An arginine sits near the start of a helix on the target, offering a charged tip for polar partners and a long stem for side chains to lie against. The target is a two-component system response regulator from Burkholderiales, possibly just one domain of it, and the binder is a 63-residue minibinder. All structures and binding effects here are computed by a model, not measured.

Target: MPSALAADSPAPPRLRVLVVDDHPRIREPLAAFLRRQGLEVHTAGDARSVPALLQMHRFDAVVLDVMLPDGDGSRLCPQLQAEHGVPVLLLTARSAIDDRIRGLEQGADDYVTKPFDPRELLARIRAVVRRRQHPGGARPAPVTERTTLGHAQRCFVFAGWRFDAARASLRSPSGALRQLAHTEARLLEVLLHHANTVLSRDQLLDLTRTQGRQGDAAFDRTIDRQISRLRARLQAPEEADAPLLLLTVRGGGYALMASVERVDPARGAACAESAAGPHA

Starting binder: MTREEKEKELREKLDKYFKDADLSSQERVQIVLLLFFYYFPDDSDSSEGQKIPNKAAEDFISN

In silico complex, binder last:
Amino acid sequence: MPSALAADSPAPPRLRVLVVDDHPRIREPLAAFLRRQGLEVHTAGDARSVPALLQMHRFDAVVLDVMLPDGDGSRLCPQLQAEHGVPVLLLTARSAIDDRIRGLEQGADDYVTKPFDPRELLARIRAVVRRRQHPGGARPAPVTERTTLGHAQRCFVFAGWRFDAARASLRSPSGALRQLAHTEARLLEVLLHHANTVLSRDQLLDLTRTQGRQGDAAFDRTIDRQISRLRARLQAPEEADAPLLLLTVRGGGYALMASVERVDPARGAACAESAAGPHA
Amino acid sequence: MTREEKEKELREKLDKYFKDADLSSQERVQIVLLLFFYYFPDDSDSSEGQKIPNKAAEDFISN
């Protein structure tokens, strides 16, 4: 029945989201992306505007930059949750451990490090909304969480690839299996933990260290070589149609750009724990 | 909108956003990601022409 179906049925309500970020060259295209994905998006450029907006509208989620011109945006989290019951996602610049501790202390529902894949942000918005509808459900770990507590969860899915860090084993979207050198596997694991974040050569050296050494210029040249080798693995000829995942950023370093999911290797890919949601 | 129109608009917006701007590398990547996935939200558009989705953005990232 093609003709007047939309006019005759109530559409499901759109999610209404408030985006708080003072950087208009980020805020504007983020709002545009989310609106094109079907969200109703309102924006604010500072923290002081937010309480009035929440009085005027019911929002399903707030996306909140920590760095605002009138202070630390995360200070709003307790008030927003206590007075309005709205889930809050923080946009932060750095550091998985410090940001996680601060987020827990401030009551944020999730956080995302910049730069982010906007499709991942959308998925996380939807996840925090679902979590509010089903309190006590499992909460996904941030993608920036270190691997020390999650050794059994050192498997990653990204852009159709499957990576087992413990075995240094990489499977392509077409199913080709590759064995990585240990240094390549460690580098990929670090990039996946910090996906959608530009890491400088010094930062990559810090995060991949095996003996706690830092600042060695010869080690910097090794990082460039390892990046080059890893890029070649991700763009091998049998994967010629795969998107570019590992980017060189002029003046800054390297970024792996993908939505990343950490998976439990003991459950296996054939386990249907993530399949068959009635939601699909 | 055709693919060619999307690529033209993407390049025009990237030129505008980067013109006269003192942008960090992080900000450049973020802007490219936001604008690119606004026009090409489906990866299948990016994979059909091999490297078509990244061509308009290559001057702003990998240089």

That arginine is the target's R25, and the binder's first helix meets it through Y17. The binder's second helix runs across the target's I26, P29, F33, P115 and P118, while its third reaches toward L244 and R250. Each variant changes binder residues in the incumbent, the best design so far.

We begin with Y17→L and Q26→L, whose predicted binding is a large loss relative to the starting design. Binder Y17 lies against target R25 and P29, hydrogen bonding to R25 through its backbone, and binder Q26 rests on target P115. The variant cannot be placed with confidence. Leucine lacks both tyrosine's flat ring and glutamine's polar tip, and either loss could matter.

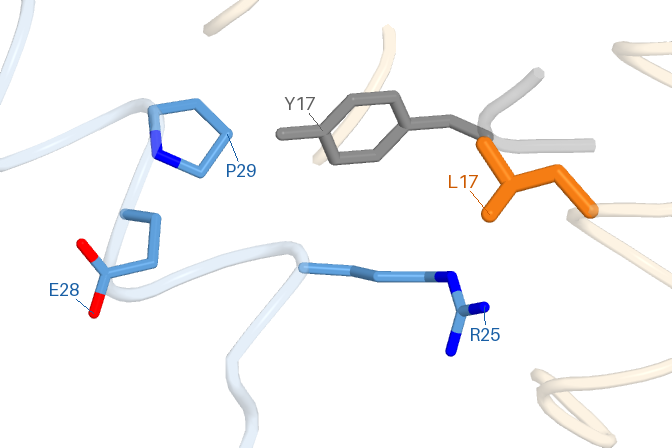
Y17→L beside target R25, E28 and P29, with the old side chain gray, the new one orange and target residues blue. Dashes in these pictures mark polar contacts in a single prediction; the text counts only contacts that most of the models share.

With S25→T, V29→M, I31→D and N63→E, the modelled association deteriorates sharply, and no reliable pose emerges. In the incumbent, binder V29 fits against target P115, V198 and M257, and I31 against target R25. The binder's S25 only grazes the target, while its terminal N63 makes a backbone hydrogen bond to target R250. Methionine may crowd the valine's place, and aspartate removes a nonpolar contact, but the causes cannot be separated.

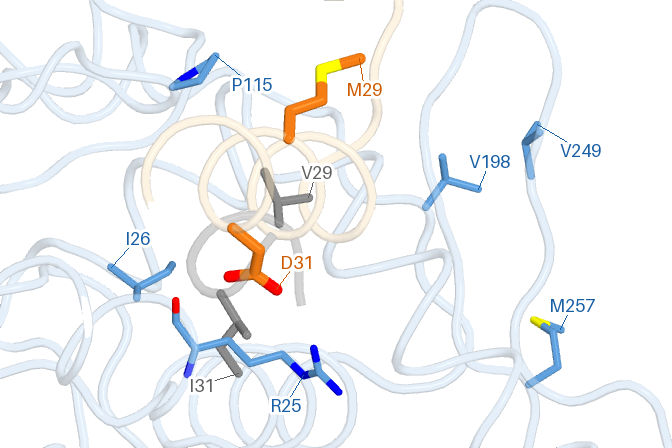
I31→D and V29→M, with target R25, I26, P115, V198, V249 and M257.

For F18→M and S47→I, the affinity prediction is an improvement over the incumbent. Neither original residue holds a steady contact. Afterwards M18, in the first helix, just brushes target R25, and I47, in the third, still has no lasting partner. The pose shifts, however, and binder Y17 gains a hydrogen bond to target E28, so the benefit may be indirect. Both changes are carried forward.

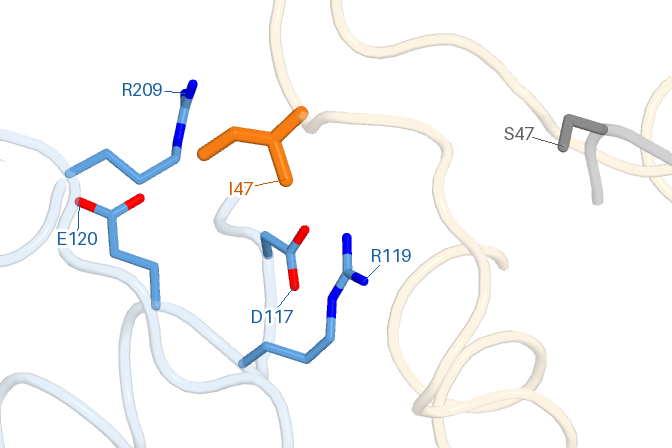
S47→I, with target D117, R119, E120 and R209.

The variant carrying L34→K, F37→Y, D45→Q and I47→H is predicted to be a far weaker binder. Binder positions 45 and 47 have no steady contacts to lose. In the second helix, though, L34 nestles among target I26, P29, L30, F116 and P118, and F37 lies against target F33, D117, P118 and R119. The variant has no trustworthy pose. Burying lysine's charge in so oily a pocket is the likeliest cost, though it is not tested alone.

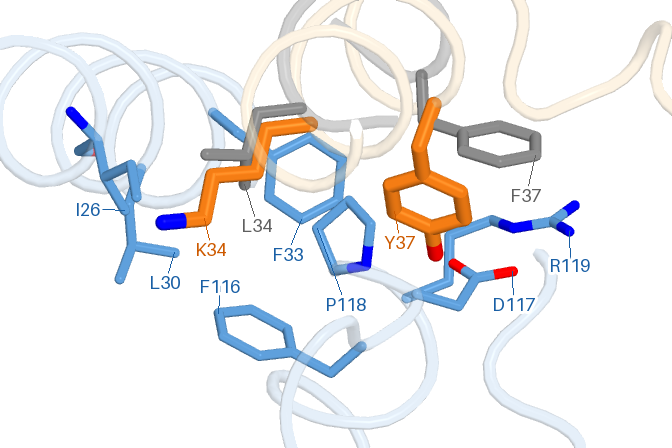
L34→K and F37→Y, with target I26, L30, F33, F116, D117, P118 and R119.

Together, L23→I, I31→V, I47→T and E48→R seem to hurt predicted binding badly, leaving the binder's position uncertain. Binder I31 rests on target R25, loop residue L23 skims target H23 and R25, and positions 47 and 48 make no steady contact. Valine may be too short to reach the arginine, but these contacts hardly explain so large a loss.

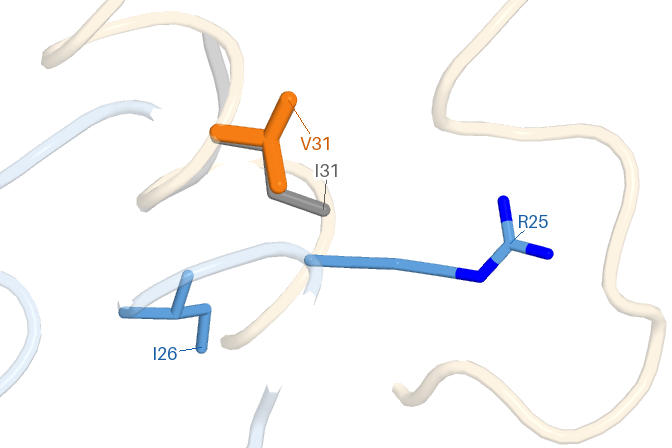
I31→V, with target R25 and I26.

F37→Q is likely, by the prediction, to be highly detrimental to binding. Here a lone change removes the binder ring that covers target F33, P118 and their neighbours, and a confident pose goes with it. We can infer that this patch needs a broad nonpolar face, which a flexible amide cannot supply.

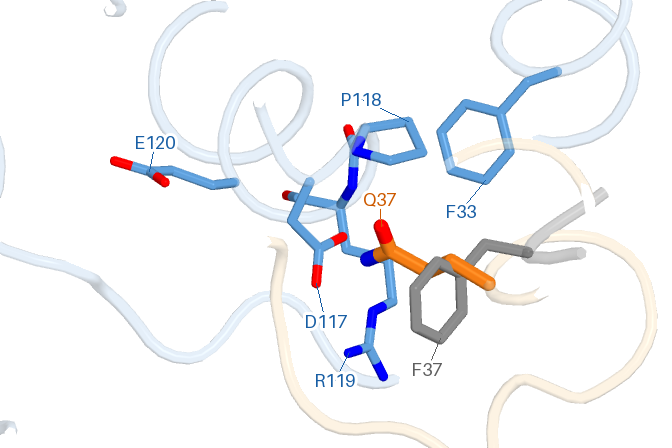
F37→Q, with target F33, D117, P118, R119 and E120.

Next we examine L35→E with Y38→E, and the computed result is a large loss, with no dependable pose. Binder L35 covers target P29, while Y38 lies against target A32 and R36 and hydrogen bonds to the latter. Glutamate might look like a natural partner for that arginine, but any attraction apparently fails to repay the loss of the ring and the leucine.

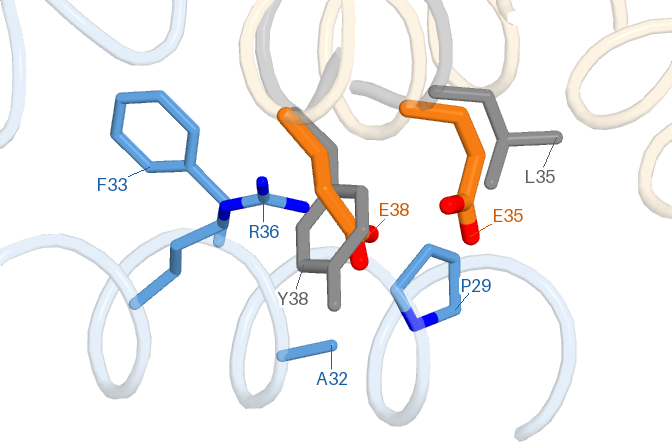
Y38→E and L35→E, with target P29, A32, F33 and R36.

With Q26→L, L35→K, D45→G and E48→K, the predicted association falls off steeply, and again the binder cannot be firmly placed. The contacts at stake are binder Q26 on target P115 and binder L35 on target P29; the other two positions have no steady partner. Leucine at 26 and a charge at 35 have now each appeared in two poor variants, which raises suspicion without isolating either.

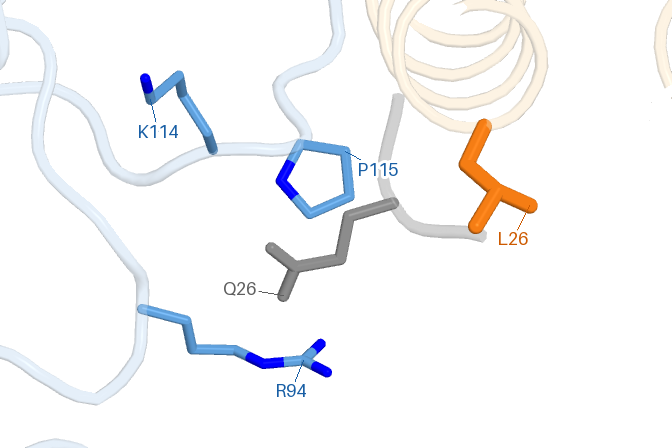
Q26→L, with target R94, K114 and P115.

The affinity forecast for L34→M and P41→S is a large decline, without a credible pose. Methionine keeps binder position 34 nonpolar, so the pocket around target I26, L30 and P118 may require leucine's branched shape. Alternatively, binder P41, which only grazes target Q37 and R119, may stiffen the loop after the second helix in a way serine cannot.

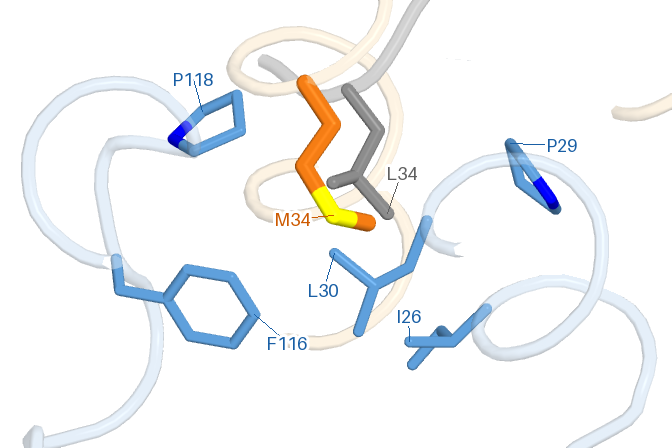
L34→M, with target I26, P29, L30, F116 and P118.

The D45→M variant is predicted to bind about as well as the incumbent. The pose shifts, but neither aspartate nor methionine at this binder loop position makes steady contact, which probably explains why the charge is dispensable. The change is not kept.

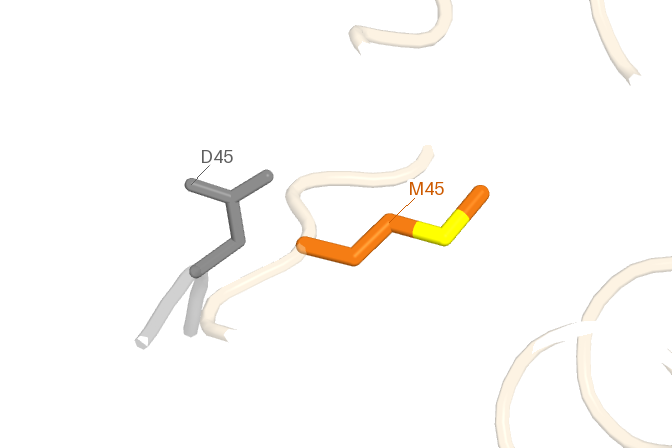
D45→M, with no target residue close enough to draw.

The combination Q26→F, E27→H, L35→E and E48→H seems to do great harm to modelled binding. In a shifted pose, binder F26 touches target K114 as well as P115. Binder H27 still lies against target H23 and I26 but lacks the glutamate's hydrogen bond to H23. Binder E35 leaves target P29, and position 48 remains out of contact. Binder Y17 also loses its hold on target E28 and P29. Plausibly, the added aromatic contact cannot offset these losses.

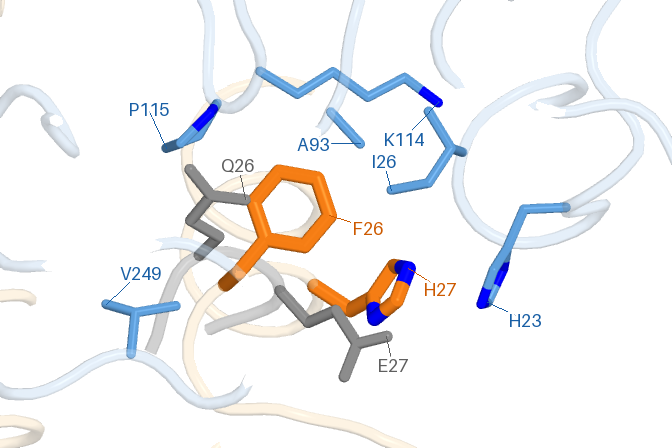
Q26→F and E27→H, with target H23, I26, A93, K114, P115 and V249.

K16→N is expected to be roughly neutral for binding. This first-helix residue hydrogen bonds to target R25 through its backbone, which asparagine can do just as well. As the pose shifts, binder D20 gains a salt bridge to target R25, and binder Q26 and L33 reach target V198 and N196 respectively. These extra contacts bring no clear advantage, and the incumbent stays.

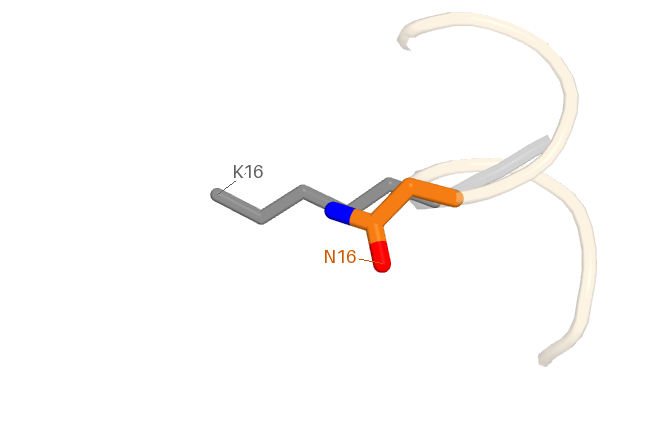
K16→N, with no target residue near enough to show.

Now consider E12→K, D20→G, S25→P and E58→Q, for which the computed result is a gain over the incumbent. None of the original residues has a steady contact, and K12 and G20 make none either. But binder P25 now sits on target V198, and Q58, in the third helix, lies against target P243 and L247 and hydrogen bonds to the backbone of L244. In the shifted pose, binder Q26 and R28 also bond to the backbones of target V198 and R250 respectively. Proline suits the start of a helix, and a neutral amide may suit this nonpolar surface better than an acid. Credit cannot be divided, and all four changes are kept.

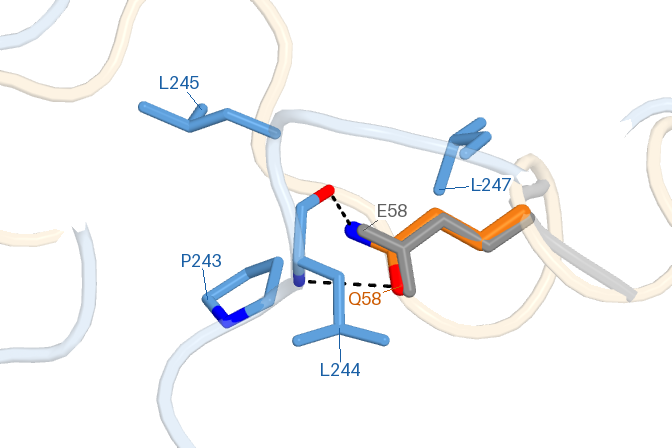
E58→Q, with target P243, L244, L245 and L247.

With P53→M, the modelled association seems to improve. The binder's proline only skims target P243, whereas methionine reaches target A258. Binder P25 gains contact with target V249, Q50 with target A159, and S44 hydrogen bonds to target R119. Meanwhile binder L33 leaves target M257, and I52 leaves both M257 and A258. Longer reach may help, as may removing a proline from within the third helix. This becomes the incumbent.

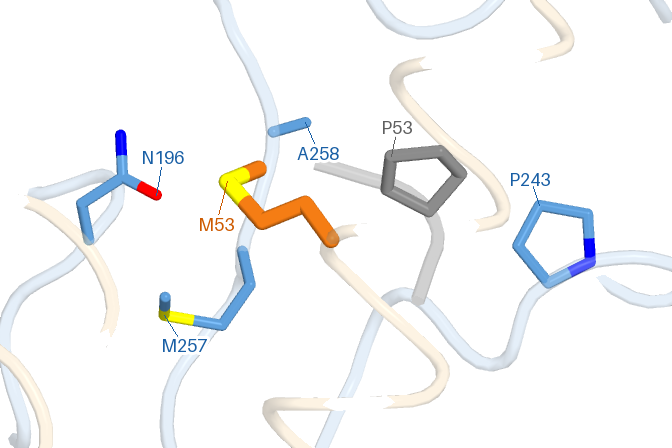
P53→M, with target N196, P243, M257 and A258.

For Y38→R, the affinity prediction is a decline from the incumbent. The new binder arginine keeps the contact with target A32 and the backbone hydrogen bond to R36. However, it loses the ring's packing on target F33 and R36 and brings positive charge close to R36. Binder P25 also slips off target V249, and new contacts from binder K16, K51 and N54 do not compensate. Since the variant with glutamate here also fares poorly, the ring probably matters more than either charge. Tyrosine stays.

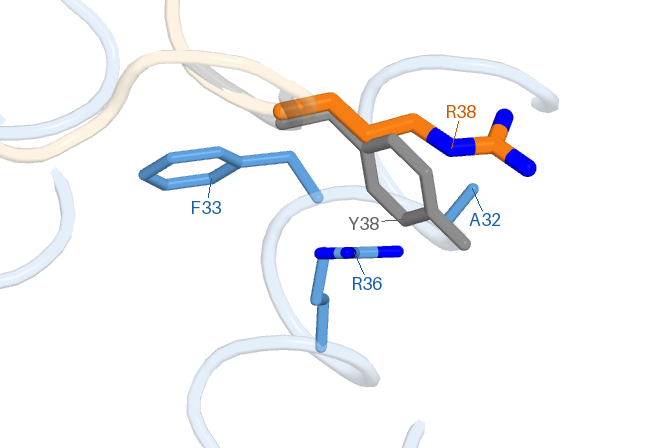
Y38→R, with target A32, F33 and R36.

The best design overall therefore carries E12→K, F18→M, D20→G, S25→P, S47→I, P53→M and E58→Q. It is predicted to bind far better than the start, with a confidently modelled interface.

Final binder: MTREEKEKELRKKLDKYMKGADLSPQERVQIVLLLFFYYFPDDSDSIEGQKIMNKAAQDFISN

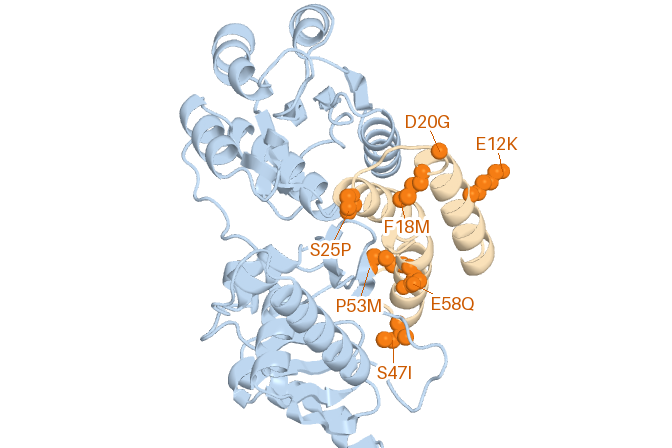
The final complex, with the target pale blue, the binder pale orange and side chains that differ from the start as orange spheres.

For this target, the predictions favor a largely nonpolar second helix. They want an aromatic ring at binder position 37 over target F33 and P118, and tyrosine at 38 beside target A32 and R36; these have direct support from single changes. Grouped changes suggest keeping leucine at 34 in the pocket around target I26 and L30, leucine at 35 on target P29, and branched nonpolar residues at 29 and 31.

Around this core, the favored design holds target R25 and E28 with binder Y17, and target H23 with binder E27. Binder Q26 and Q30 bond to the target backbone at V198 and F116 respectively. The predicted gains come from positions that initially make little contact, including proline at 25 against target V198 and methionine at 53 against target A258. The predictions disfavor a polar amide at 37, positive charge at 38 and, less certainly, charged residues at 31, 34 and 35.